# Substitutions at the interface of a halocyanin minibinder

The target is halocyanin from *Halorubrum* sp. DM2, possibly a single domain of the protein.

Target sequence: MDDLETLPADDYPLVGRWLDTDEVGGADDTFNGTIVDARGLDNPEITVGAEGNGGPVAFDPSAVIISPETVVKWVWTAHGHHNVVSDPNAQLGESNRAFSSGEIVERENNLHTEVFDEAGTVLYQCEPHLDLGMKGALVVDSQA

Starting minibinder sequence: MEEFLREFRAVMREQLELYARQFRRAGRELRRMGRGSPAGREYARKFRRKMARMARSLPILAFLLYRQYLRREARRRRNQ

The predicted pose of the binder on its target:
């Protein structure tokens, strides 16, 4: 993920509304107004428990764009108890996909995967750390 | 039960330590901005909202951990 290009989040206003505001939970201080372009990757990885928001309570990258039918991998660090959840009632009512990694765990290299087929914006959070800004956004591009 | 209580206390302590870091961070930011400045007043207002959310989130976290424990217990009994 480290050498990927980025694009401005301006064209995906839900991303900024979710990550860069305290409308729901805290603003994510790792978000810099850009989306990491992962459309060329088969299995992009998102770190769960990266440094941010005043502790090991961030998703890294916090904003990613992918192609449809991409398998996304969330990989836990050894730091903090976390889960990854998208629930439409909790994410501005706007998240395109519901899913949950389940239990709140602190287990290095724990892995959760999801496949995203439908174009749109997926918003998610770590339930224990939403109030600190531990939020993420994932854009599924309409162009395969 | 004893295993659950140890985990519960550890996770709740971890959460409270994170909250303490947020208060220390807020204090530093308010000193930097000037507490009476427009930026400082806005930051303080937002942080008070955050404190209310943090207070509400503790019983929610406790409930999530207890529910997680009950689900583990149910699975364990099915496997016996």
């Amino acid at each position: 993920m480290d050498d990927l290009e980025t694009l401005p989040a301006d064209d995906y206003p839900l991303v900024g509304r979710w990550l860069d505001t305290d409308e729901v939970g805290g603003a994510d201080d790792t978000f810099n107004g850009t989306i990491v372009d992962a459309r060329g990757l088969d299995n992009p990885e998102i770190t769960v428990g990266a440094e941010g928001n005043g502790g090991p309570v961030a998703f890294d990258p916090s904003a990613v764009i992918i192609s449809p039918e991409t398998v996304v991998k969330w990989v836990w660090t050894a730091h903090g108890h976390h889960n990854v959840v998208s629930d439409p009632n909790a994410q501005l009512g706007e998240s395109n996909r519901a899913f949950s990694s389940g239990e709140i765990v602190e287990r290095e290299n724990n892995l959760h995967t999801e496949v995203f087929d439908e174009a749109g914006t997926v918003l998610y959070q770590c339930e224990p750390h939403l109030d600190l800004g531990m939020k993420g956004a994932l854009v599924v591009d309409s162009q395969a | 039960m004893e295993e659950f209580l140890r985990e519960f206390r550890a996770v709740m302590r971890e959460q409270l330590e994170l909250y303490a870091r947020q208060f220390r961070r807020a204090g530093r930011e308010l000193r930097r901005m000037g507490r009476g400045s427009p930026a400082g007043r806005e930051y303080a207002r937002k942080f008070r909202r955050k404190m209310a959310r943090m207070a509400r989130s503790l019983p929610i976290l406790a409930f999530l951990l207890y529910r997680q424990y009950l689900r583990r217990e149910a699975r364990r009994r099915r496997n016996q």

All structures and binding outcomes described here are computed predictions, not measurements.

## Helix 2 and the region around target H81

The first variant carries A52P, at a position in binder helix 2 where alanine makes no lasting contact with the target. Its predicted association is on par with that of the starting design, which remains the reference, meaning the best design so far and the one on which each variant is built. Proline makes no lasting contact either, although binder R53 gains contact with target D22, and binder L65 replaces L64 against target I104.

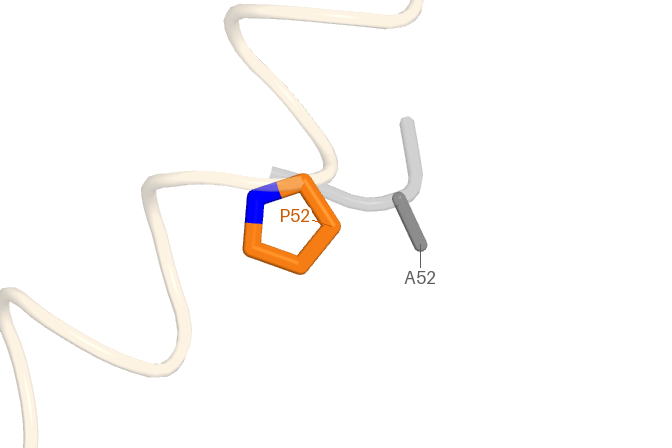
Binder substitution A52P, with the old side chain in gray and the new in orange; target residues, blue in other close-ups, are too distant to be drawn. Throughout, dashed lines are the polar contacts of just the one model drawn; the discussion ignores those that don't recur across predictions.

In binder helix 1, E14L replaces a glutamate that rests against target G80 and H81, hydrogen-bonds to the side chain and backbone of H81, and lies near the like charge of target E106. Predicted recognition of the target is poorer, and the substitution is dropped. Leucine only grazes G80, while binder L18 and R72 lose their packing against target V57 and E103, respectively. A bulky nonpolar group may be ill suited to this polar site.

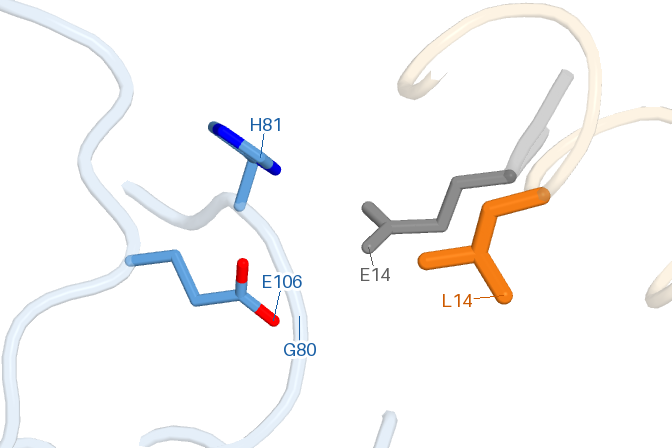
Binder substitution E14L beside target G80, H81 and E106.

Q68D alters a helix 2 glutamine that lies against target E103 and hydrogen-bonds to the backbone of target I104. Computed affinity stays level with the reference, which is unchanged. Aspartate keeps both contacts in the model, which may explain why its negative charge is tolerated near E103. Elsewhere, binder E14 loses contact with target G80 and its bond to the H81 backbone.

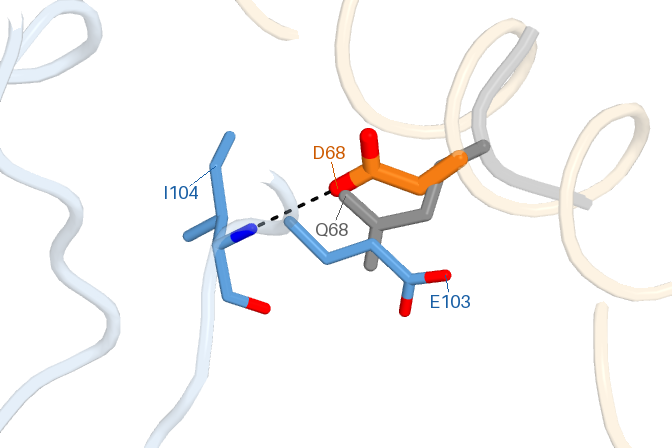
Binder substitution Q68D beside target E103 and I104.

Farther along the helix, R75H replaces an arginine that forms a salt bridge with target E103. The variant is predicted to preserve affinity and is not carried forward. Histidine has no stable partner on the target, so the bridge appears dispensable, perhaps because binder R72 also pairs with E103.

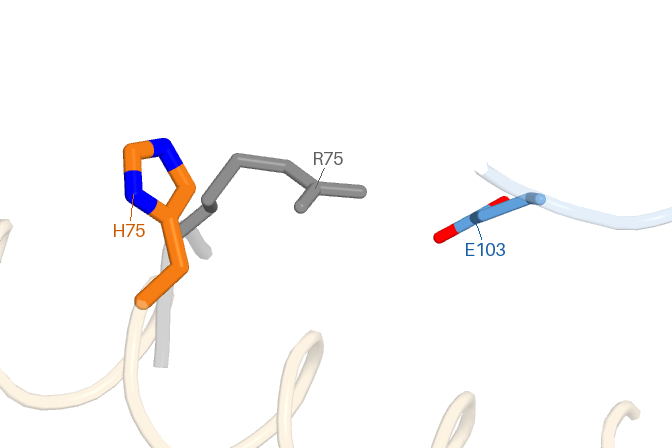
Binder substitution R75H with target E103.

K50H changes a helix 2 lysine that only brushes target L132. Modelled association is on par with the reference, so lysine stays. Histidine settles against L132, but binder L18 loses contact with target V57, and the gain and loss may offset each other.

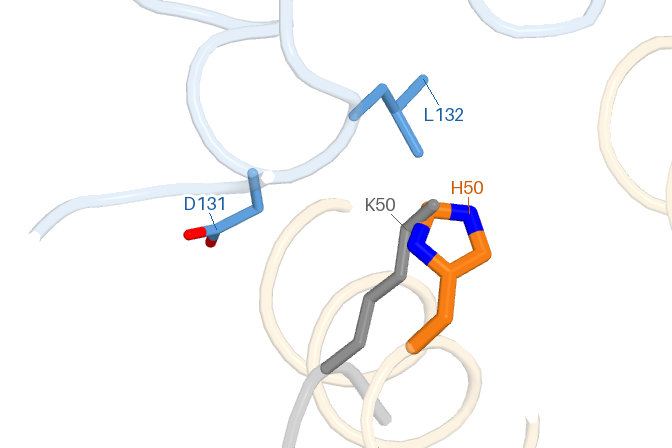
Binder substitution K50H with target D131 and L132.

E14S returns to the binder glutamate that contacts target G80 and hydrogen-bonds to H81. Predicted recognition is intact, and the reference is retained. Serine makes only glancing contact with H81, so the glutamate's hydrogen bonds seem inessential. The earlier penalty for leucine therefore more likely reflects its bulk or hydrophobicity than the loss of those bonds alone.

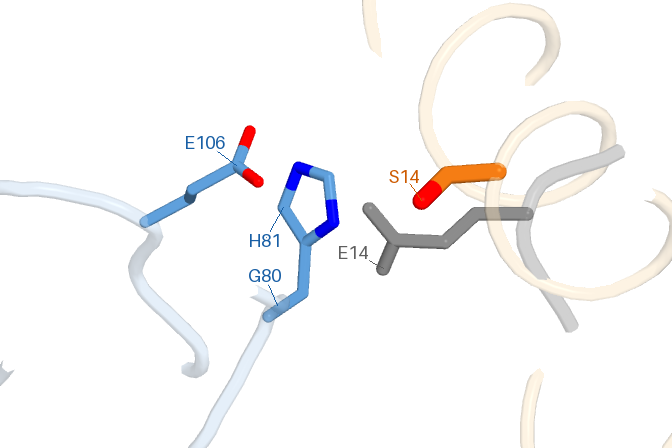
Binder substitution E14S beside target G80, H81 and E106.

## The target surface from D29 to L132

R25Y replaces a helix 1 arginine that forms a salt bridge with D29, in a target loop. Expected affinity stays level, and the reference keeps its arginine. Tyrosine finds no persistent contact, suggesting that the bridge contributes little on balance.

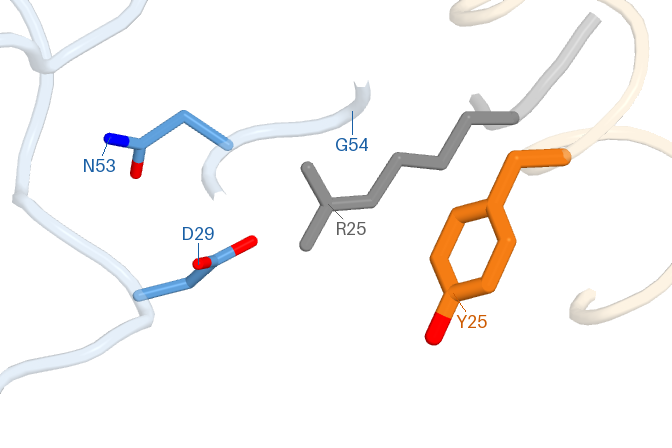
Binder substitution R25Y with target D29, N53 and G54.

In helix 2, S57P replaces a serine that lightly touches target D131. The variant is predicted to lower affinity and is set aside. Proline packs against D131 and binder L65 reaches target I104, but binder Y19, L64 and R72 lose their packing against target L132, I104 and E103, respectively. Proline lacks the backbone hydrogen-bond donor that a helix normally uses. The resulting strain may matter more here, facing the target, than at binder position 52.

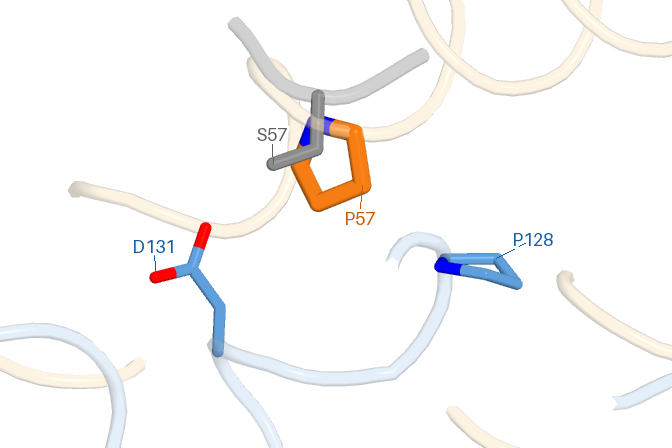
Binder substitution S57P beside target P128 and D131.

L18I reshapes the helix 1 leucine that sits against target V57 and L132. Predicted association matches that of the reference, which stands. Isoleucine lies against target P56 instead, apparently trading one nonpolar contact surface for another of similar value.

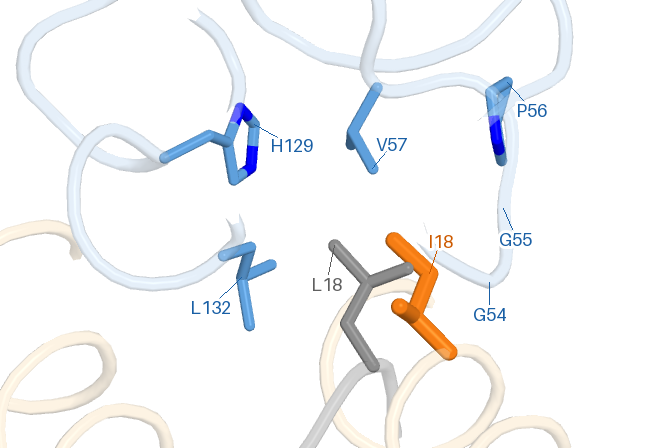
Binder substitution L18I with target G54, G55, P56, V57, H129 and L132.

At the next binder position, Y19Q replaces a tyrosine that leans on target L132. Modelled recognition is intact, though the substitution is not adopted. Glutamine makes no lasting contact. The ring may be expendable because binder L18 and M54 also cover L132.

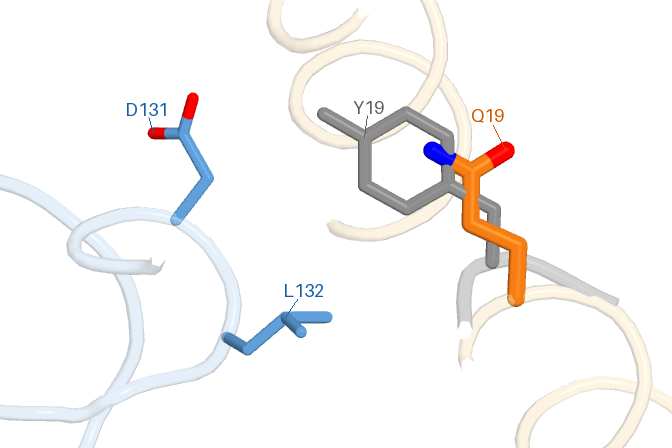
Binder substitution Y19Q with target D131 and L132.

R25F places phenylalanine where the binder's arginine pairs with target D29. Computed affinity stays level, leaving the reference in place. Like tyrosine, phenylalanine does not engage the target steadily. The salt bridge between binder R21 and target E51 also disappears, at no evident cost.

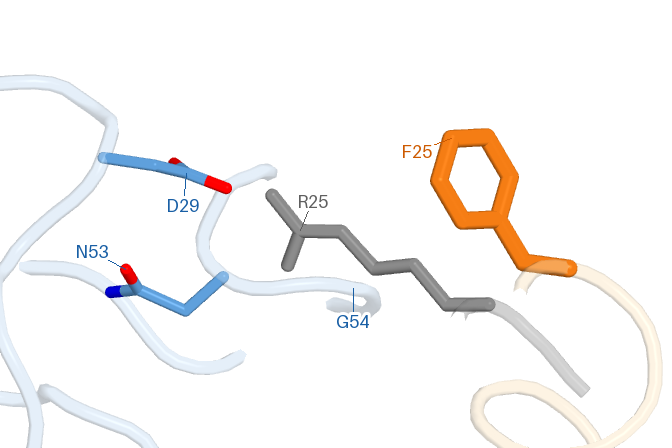
Binder substitution R25F with target D29, N53 and G54.

R25G removes altogether the same side chain that bridges to target D29. This variant is predicted to preserve affinity, and the reference is again unchanged. Glycine has no stable target contact. Since arginine, aromatic rings and glycine fare alike, side-chain identity seems to matter little here.

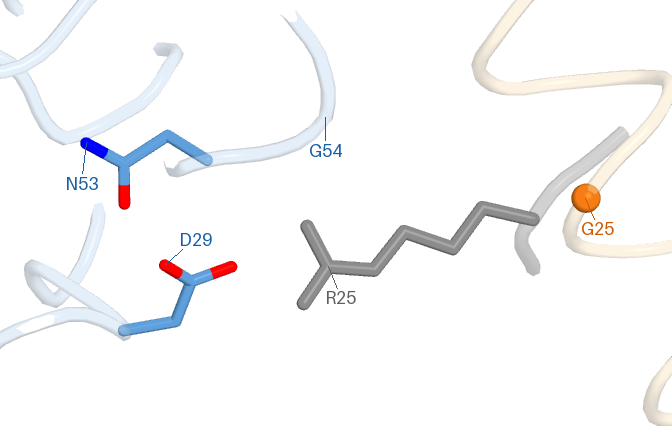
Binder substitution R25G with target D29, N53 and G54.

## Helix 1 along the target loops

Q15D alters a binder glutamine that hydrogen-bonds to target H129 and to the backbone of target P128. Predicted association is comparable to the reference, so glutamine remains. Aspartate gives up the backbone bond but keeps the bond to H129 and packs against that histidine, while binder L65 gains contact with target I104. These contacts may compensate for the loss.

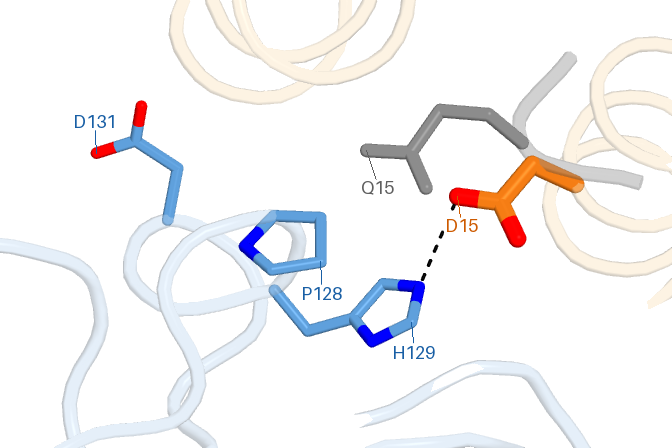
Binder substitution Q15D beside target P128, H129 and D131.

V11N introduces a polar amide where the binder's valine rests on target H81. Recognition is predicted to be intact, and the reference stays as it is. Asparagine rests on H81 as well, suggesting that a modestly sized side chain serves here whether polar or not.

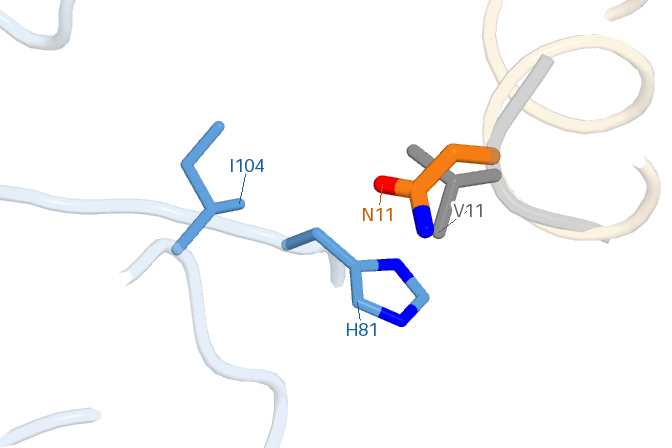
Binder substitution V11N with target H81 and I104.

R21E reverses the charge of the binder arginine that forms a salt bridge with target E51. Predicted affinity rises, and this variant becomes the reference. The bridge is gone, and both the new glutamate and binder R25 now lie against target G54. Closer packing on this glycine-rich loop may outweigh the lost ion pair, although the contacts do not fully explain why a negative charge is favored against so acidic a target.

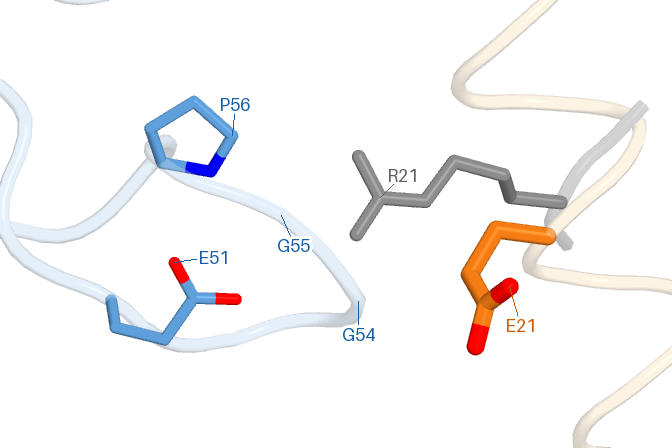
Binder substitution R21E with target E51, G54, G55 and P56.

With R21E in place, A10E changes a helix 1 alanine that has no persistent target contact. The variant is predicted to preserve affinity and is not kept. Glutamate reaches target H81 but also approaches the like charge of target E106, and binder E14 loses its bond to the H81 backbone. These effects plausibly cancel.

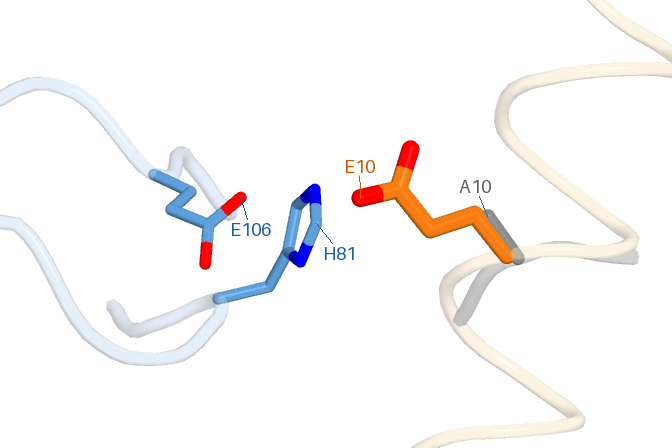
Binder substitution A10E with target H81 and E106.

## The patch around target V57, P128 and D131

L18Q puts a polar side chain in place of the binder leucine that contacts target V57 and L132. Predicted association is disfavored relative to the reference, so leucine is retained. Glutamine shifts to target P56. Binder E14 and Q15 lose their bonds to the target backbone, and binder E21 leaves target G54. New contacts, including a salt bridge from binder R56 to target D131, evidently do not compensate. Isoleucine also moved to P56, without penalty in the earlier reference, so hydrophobic character is probably what this position needs.

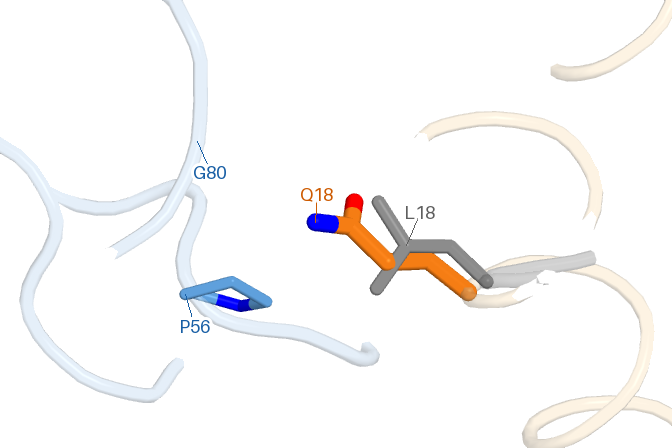
Binder substitution L18Q, with the old binder laid onto the new pose, beside target P56 and G80.

S57N replaces the helix 2 serine that, in the current reference, hydrogen-bonds to target D131. Predicted recognition is better, and the substitution joins R21E in the reference. Asparagine keeps a hydrogen bond to D131, packs against it, and also bonds to the backbone of target P128. Binder Y19 now packs against and hydrogen-bonds to D131, while binder R53 exchanges its packing on D131 for a bond to that residue's backbone. Binder E21 loses its contact with target G54. The longer amide probably links P128 and D131 in a way serine cannot, without the helical strain expected of proline.

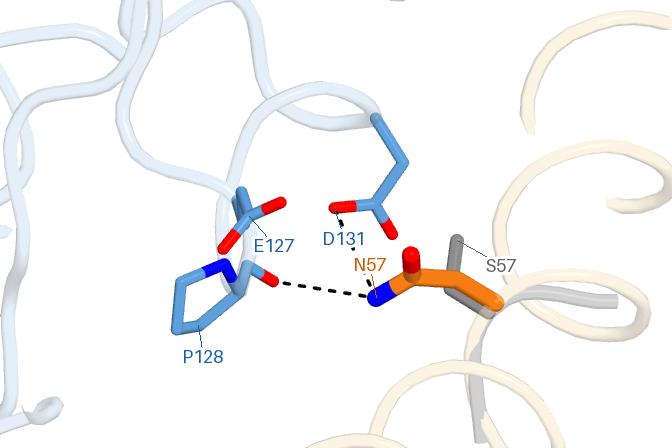
Binder substitution S57N beside target E127, P128 and D131.

## The interface as a whole

The best design overall is R21E+S57N. It is predicted to bind far better than the starting design, and its interface is modelled with confidence.

Final sequence: MEEFLREFRAVMREQLELYAEQFRRAGRELRRMGRGSPAGREYARKFRRKMARMARNLPILAFLLYRQYLRREARRRRNQ

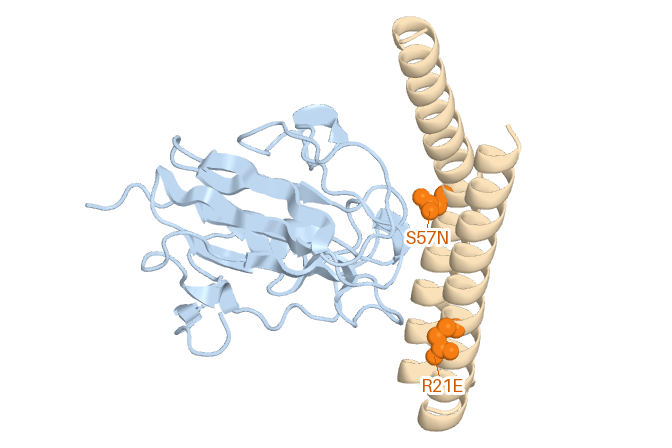
The final complex, with the target in pale blue, the binder in pale orange and the side chains of R21E+S57N as orange spheres.

The predictions favor a binder that combines nonpolar packing with hydrogen bonds around target P128, D131 and L132. Binder L18, Y19 and M54 cover L132, binder L61 rests on P128, and binder Q15 and N57 bond to the P128 backbone. The clearest preferences are for a hydrophobic side chain at binder position 18, asparagine at 57, and glutamate over arginine at 21. Facing target H81, binder position 14 accepts polar glutamate or serine.

Binder L64 and Q68 extend the interface to target I104, and several binder arginines pair with target D22, D29, E103 and E127. The bridges from positions 25 and 75 can each be removed without predicted cost, so an ion pair in the model need not signal an important position. Binder positions 10, 11, 15, 19, 50, 52 and 68 tolerate the substitutions tried, although Y19 was varied before it engaged D131, and M54, L61 and L64 remain untested. The predictions favor avoiding leucine at binder position 14, glutamine at 18 and proline at 57.